Client: My target is a bacterial cupin type-2 domain-containing protein: MATVRGVTVVGLGDVDPVPLPLDSWSRVLISSATVGDNQSCLGYSVFTPGMATDDLSHEVEELAYVVSGSGELRLEDGVVAITEGSAAFIAAEVWHTVANTGDDDLIMVFAFTSSDYPPTDHKPSRLIDDNG

The starting design is a 74-residue minibinder: GPPSMRRDPQIYESAQSYLRQNPDLPKEGLAGALLRMYNYYYFLSRYTEEEKKEIEKEADEFAEELKEEFKKEQ

A model of the two together, with the target as the first chain:
Amino acid sequence: MATVRGVTVVGLGDVDPVPLPLDSWSRVLISSATVGDNQSCLGYSVFTPGMATDDLSHEVEELAYVVSGSGELRLEDGVVAITEGSAAFIAAEVWHTVANTGDDDLIMVFAFTSSDYPPTDHKPSRLIDDNG
Amino acid sequence: GPPSMRRDPQIYESAQSYLRQNPDLPKEGLAGALLRMYNYYYFLSRYTEEEKKEIEKEADEFAEELKEEFKKEQ
Repeated sequence: MATVRGVTVVGLGDVDPVPLPLDSWSRVLISSATVGDNQSCLGYSVFTPGMATDDLSHEVEELAYVVSGSGELRLEDGVVAITEGSAAFIAAEVWHTVANTGDDDLIMVFAFTSSDYPPTDHKPSRLIDDNG
Repeated sequence: GPPSMRRDPQIYESAQSYLRQNPDLPKEGLAGALLRMYNYYYFLSRYTEEEKKEIEKEADEFAEELKEEFKKEQ
């Protein structure tokens, strides 16, 4: 990574991943560890086909952008499709599961209004109705 | 006390997946990954310095166990 006069550039290879199930992963690229005086953070996640995250709740709002692929956000009271080129706003404390319902990797950039990945609670994934 | 990573199926599955992709990963590298996963789900800064030491010790021990299990399955 490189820093010149308040500009820091971080590549995927500069940060170790957070491993996730099914060969999925997340990397926080902009954080207090890579910049130091930042007020927000930004990361990059790859969700392989069939991956669904745990249900997560963050203390701060989240912005997300779908770089490639498609899937859905599973919420307490509904499901919202997400597709390539779309952005999502997830309000603070809203429980959400990110699910890759497609056949290709779901690649997302995410950002939080905190300098690091925020305080987060988690519980088992919200699954789509399976005739249960 | 802080939640045990040994009882988290997401962490276990993620660690196995990571080892399959990186079969030569040293124990210390796996311990570091376990701590990053723990922070992702539980937020390490929430815990006291004493509790963080317990979590770090668990990560070291669990990494050793996962490495041993992985070798037996080869």

How does it sit?

Consultant: Two helices cover the target's D16 to D23 stretch, with binder S14, Y18, A33 and M37 gathered around target P19. The end of helix 2 and the following loop meet target Y117 to H122. All structures and effects here are computed predictions, not measurements.

Client: Can I order R36->T in the binder without worrying about losing binding?

Consultant: No, predicted binding drops sharply. On helix 2, R36 forms a salt bridge with target D16 and a hydrogen bond to the target's P17 backbone, packing against both residues. Threonine touches only target V18, and is probably too short to replace those links.

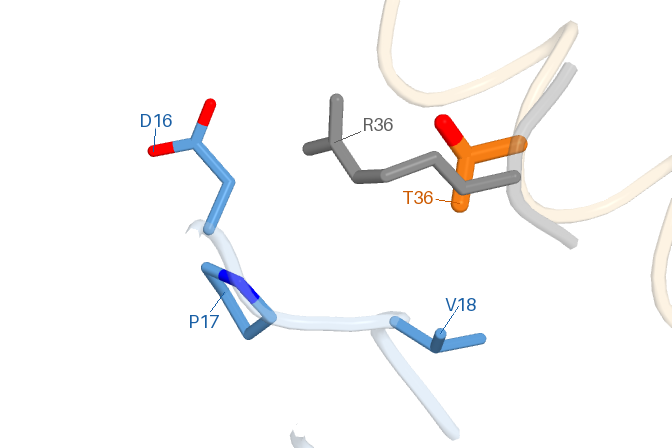
R36->T beside target D16, P17 and V18, with the old side chain gray, the new one orange and target residues blue. The close-ups each come from a single predicted structure, whose polar contacts are dashed; the description keeps to bonds found in a majority of the models.

Client: Is it correct that E13->R/S14->F outperforms the parent, the best design so far?

Consultant: No, it is predicted to do far worse. On helix 1, E13 rests against target P21, and S14 against target P19 and L20. The variant has no reliable placement. Phenylalanine may crowd serine's small space, but this step cannot separate the substitutions.

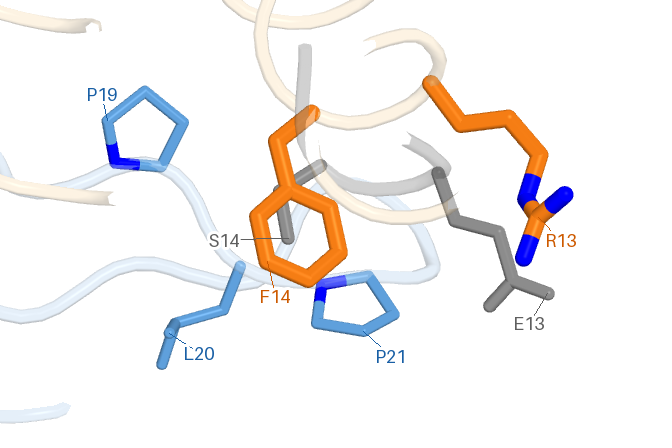
E13->R/S14->F with target P19, L20 and P21.

Client: Might R36->L bind more poorly?

Consultant: Yes, much poorer binding is expected. Leucine offers neither arginine's charge for target D16 nor its hydrogen bond to target P17, which may be why no convincing complex emerges.

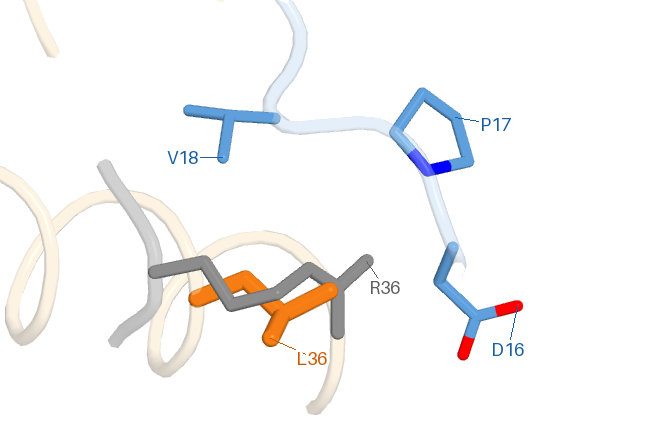
R36->L with target D16, P17 and V18.

Client: Can I order A33->V/Y41->T and keep binding?

Consultant: No, expect a large loss. Binder position 33 still touches target P19. T41 keeps tyrosine's packing and backbone hydrogen bond with target H122 but loses target D54 and L56. The missing ring is a plausible cause, though valine may contribute.

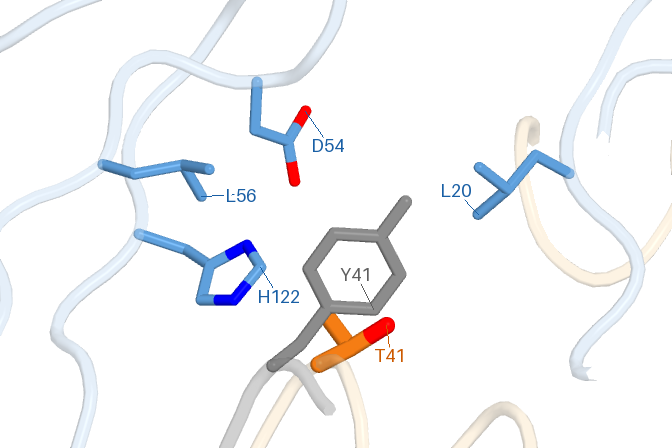
Y41->T with target L20, D54, L56 and H122.

Client: Is it fair to say D8->T beats the parent?

Consultant: No, its predicted binding is far weaker. Binder loop residue D8 hydrogen-bonds to target H122 but lies near the like-charged target D54. Removing that charge might seem helpful, yet the variant cannot be placed with confidence. The contacts don't explain so large a loss.

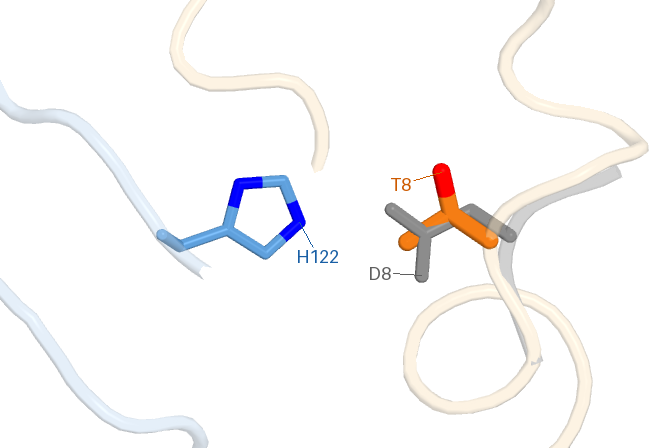
D8->T laid onto the parent's pose, near target H122.

Client: Might E13->K/R36->Q weaken binding?

Consultant: Yes, severely, in the prediction, and its position on the target is uncertain. Neutral glutamine cannot reproduce the salt bridge to target D16. Any effect of lysine near target P21 is tangled up with that change.

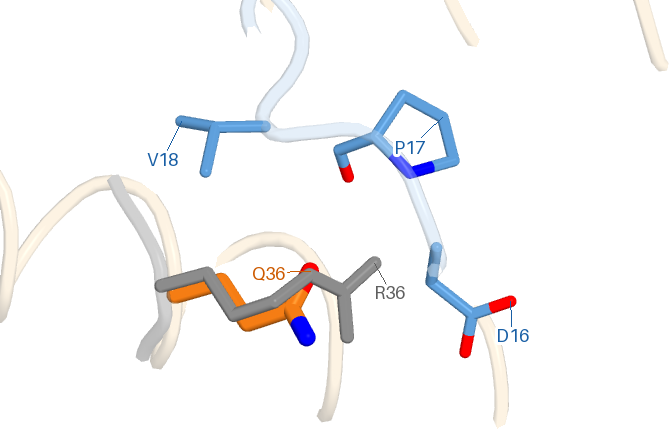
R36->Q with target D16, P17 and V18.

Client: Can I order Y40->V/Y42->S without sacrificing binding?

Consultant: Yes, predicted binding holds about steady, though the parent stays. V40 keeps target V18 and Y117 but loses target L20, while S42 gives up tyrosine's packing and hydrogen bond with target H122. Neither ring appears essential here.

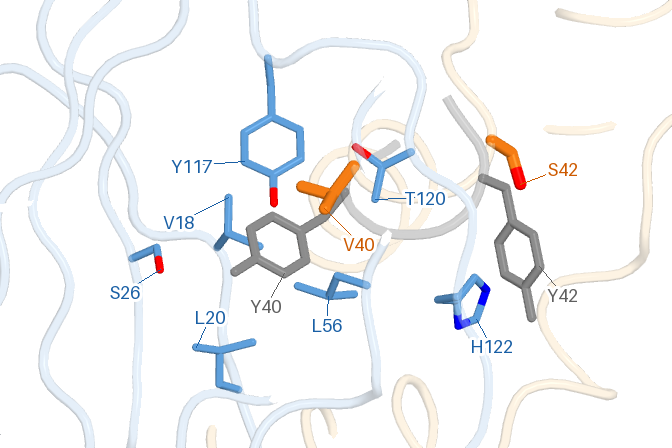
Y40->V/Y42->S with target V18, L20, Y117 and H122.

Client: Does F43->L outperform the parent?

Consultant: No, the two are predicted to be on par, so it isn't kept. In the binder's loop, F43 lies against target P118 and P119, whereas leucine reaches only the latter. The ring's extra coverage seems to add little.

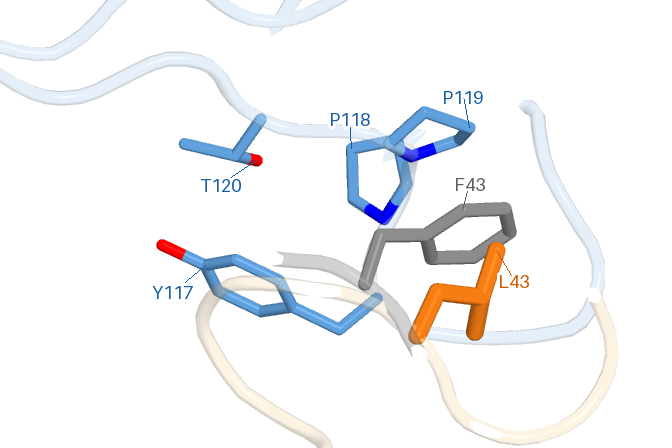
F43->L with target Y117 through T120.

Client: Might F43->R be expected to bind more poorly?

Consultant: No, it is expected to bind better, and becomes the parent. Arginine also touches only target P119, but elsewhere binder S14 gains a hydrogen bond to the target's L20 backbone, and binder Y40 engages target H122. Some other contacts lapse. A polar side chain may suit this loop and let the interface settle differently.

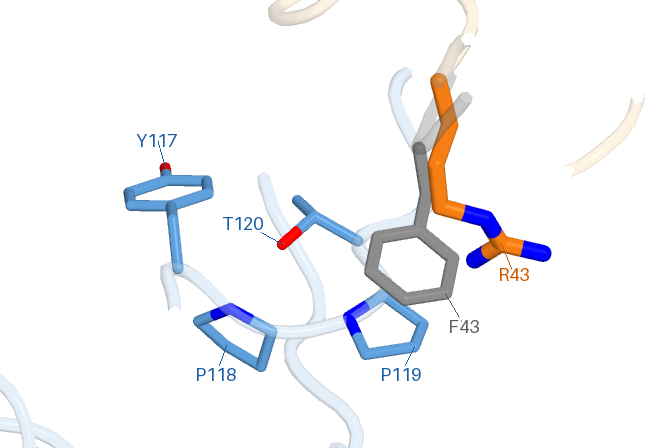
F43->R with target Y117 through T120.

Client: With R43 in place, can I add Q21->L/R36->M without losing binding?

Consultant: No, modelled binding falls steeply, leaving no dependable arrangement. Binder Q21 lies against target D23, and binder R36 pairs with target D16. Both acids would get a greasy neighbor in place of a polar one, probably a poor match.

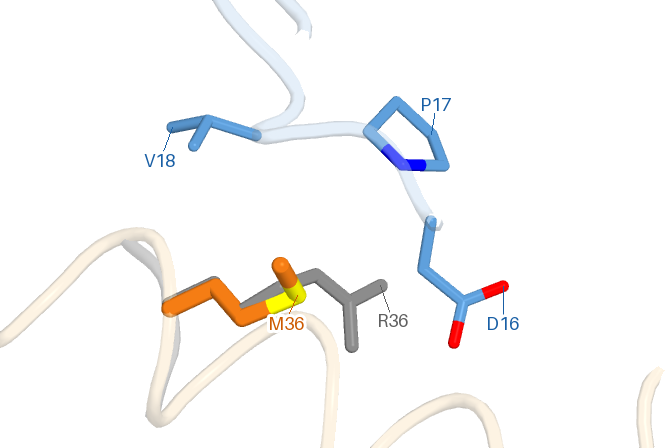
R36->M laid onto the parent's pose, with target D16, P17 and V18.

Client: Is it correct that S14->V/R36->Y binds better than the parent?

Consultant: No, it is predicted to fall far short, with no clear docking position. Valine lacks the hydroxyl that bonds to the target's L20 backbone, and tyrosine lacks the charge for target D16. Either could matter.

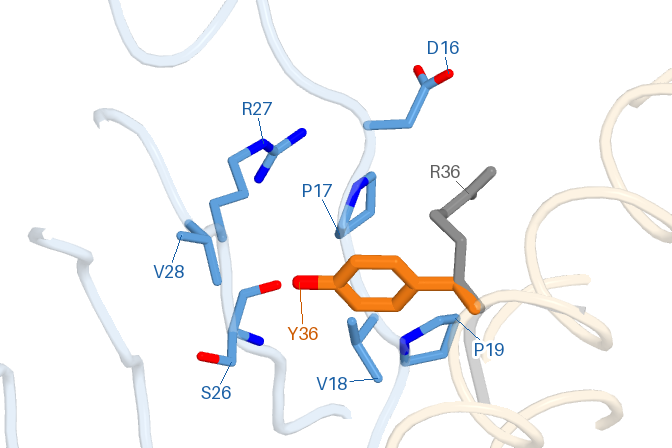
R36->Y laid onto the parent's pose, with target D16 through P19 and S26 through V28.

Client: Might R36->W bind less well?

Consultant: Yes, a large drop is expected, and the modelled complex is unreliable. Tryptophan offers ample surface, but bulk apparently cannot replace arginine's polar links to target D16 and P17.

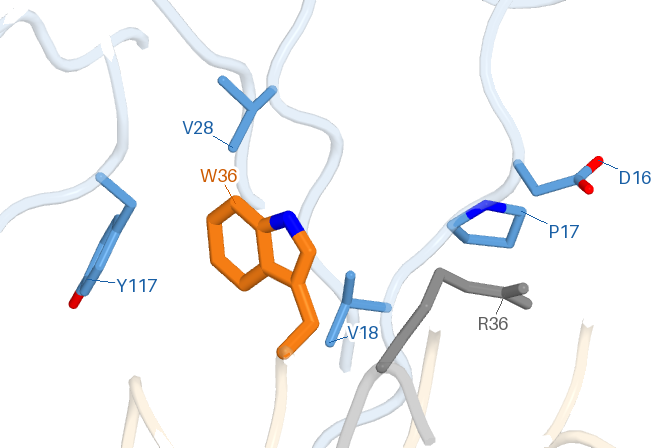
R36->W with target D16, P17, V18, V28 and Y117.

Client: Can I order Y18->L and count on keeping binding?

Consultant: No, predicted binding is much weaker. On helix 1, Y18 spans target P17 and P19, while leucine retains only target P19. Aromatic rings stack well against prolines, so losing that broad face probably loosens the patch. Binder R36 also stops packing against target P17.

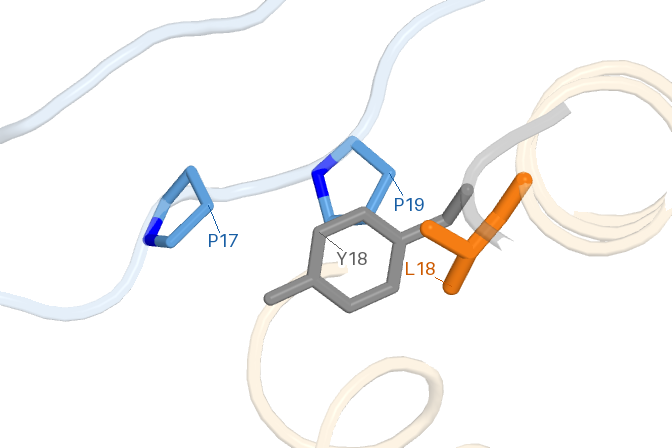
Y18->L with target P17 and P19.

Client: Would you say Q10->F/R36->K outperforms the parent?

Consultant: No, it underperforms badly in the prediction and has no trustworthy placement. Binder Q10 touches target P21 and makes a hydrogen bond to target D54 that phenylalanine cannot. Lysine keeps arginine's charge but not its forked tip. With both changed, lysine alone cannot be judged.

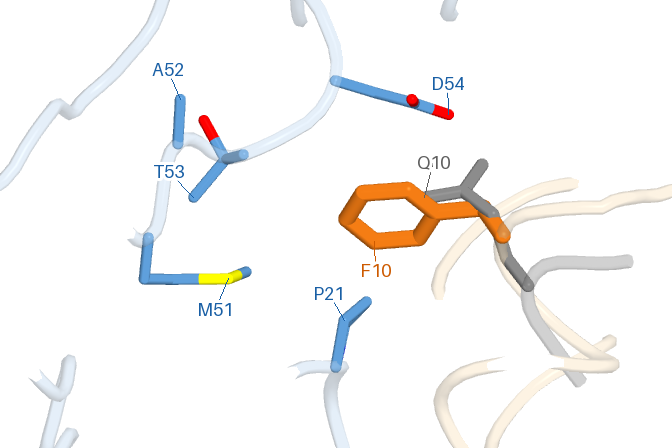
Q10->F with target P21 and M51 through D54.

Client: Might Q10->A/Q21->R bind more poorly?

Consultant: Yes, far poorer binding is expected. R21 adds a salt bridge to its contact with target D23, but A10 only grazes target P21 and D54, and the binder's S14 and Y40 lose their hydrogen bonds. The new charge pair apparently fails to compensate.

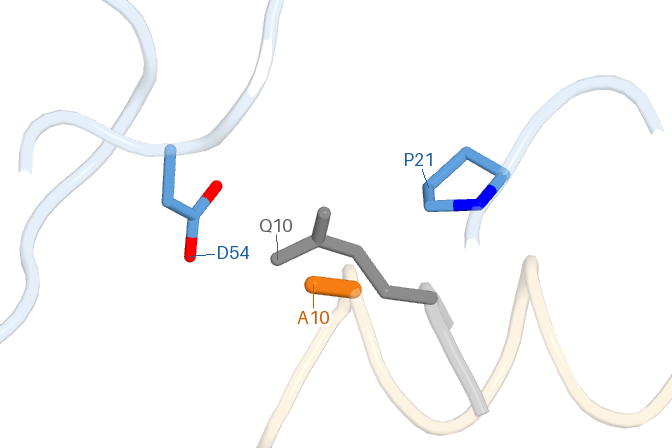
Q10->A with target P21 and D54.

Client: Can I order S14->T/R43->S without worrying about binding?

Consultant: Yes, binding is predicted to improve, and this becomes the parent. T14 still nestles against target P19 and L20, though without serine's hydrogen bond. S43 keeps target P119 and adds a hydrogen bond to the target's T120 backbone, a natural partner for a short hydroxyl side chain. That may help, but neither substitution is isolated.

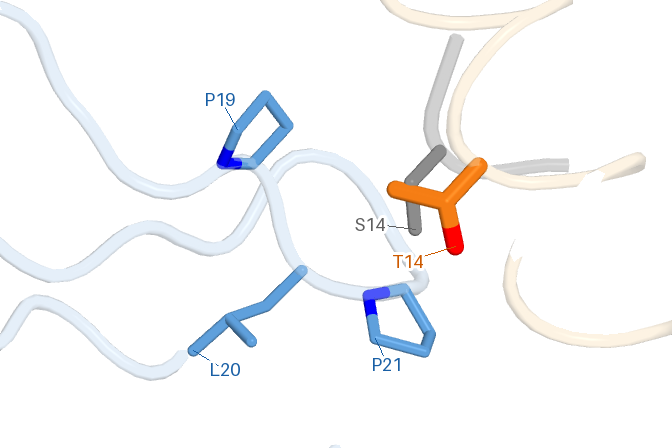
S14->T with target P19, L20 and P21.

Client: Is it correct that M37->L/Y42->G improves on that parent?

Consultant: No, it is predicted to bind far worse. L37 keeps target P19 and adds target V18, while G42 trades packing on target H122 for a backbone hydrogen bond with target T120. However, binder Q10 loses its bond to target D54, and binder T14 loses target P19. Branched leucine or flexible glycine may shift how the helices sit.

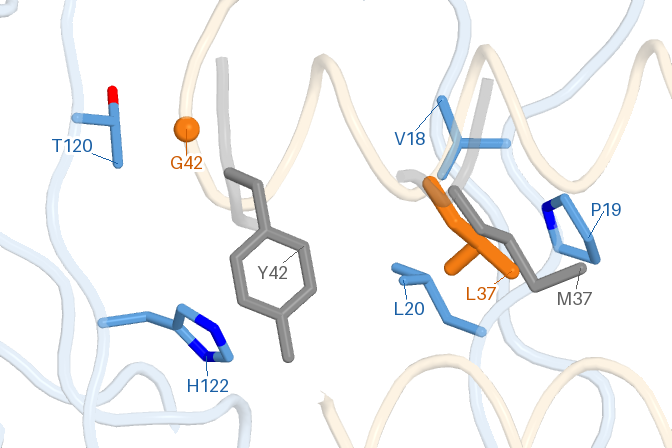
M37->L/Y42->G with target V18, P19, L20, T120 and H122.

Client: Which design comes out best?

Consultant: The one carrying S14->T/F43->S relative to the start. It has a confidently modelled interface and far better predicted binding than the starting design: GPPSMRRDPQIYETAQSYLRQNPDLPKEGLAGALLRMYNYYYSLSRYTEEEKKEIEKEADEFAEELKEEFKKEQ

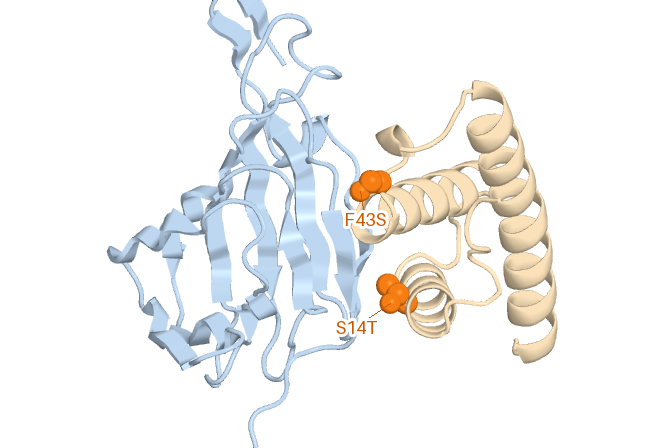
The whole final complex, target pale blue and binder pale orange, with the substituted T14 and S43 side chains as orange spheres.

Client: What does this target want from a binder?

Consultant: The predictions favor arginine at binder position 36, against target D16 and the P17 backbone. Every replacement fares far worse, though only threonine, leucine and tryptophan appear alone. They also favor aromatic Y18 across target P17 and P19.

Paired substitutions suggest keeping the binder's polar Q10 toward target D54, Y41 against target D54 and H122, and A33, M37 and a small hydroxyl side chain at 14 around target P19. Binder position 43 does best when polar, with serine reaching the target's T120 backbone. The binder's rings at 40 and 42 look negotiable.

For predicted binding, avoid replacing binder R36, trimming Y18 or assuming D8 is dispensable, and be wary of bulk at 14 or of L37 with G42. A new contact is no assurance of a gain when established ones are lost.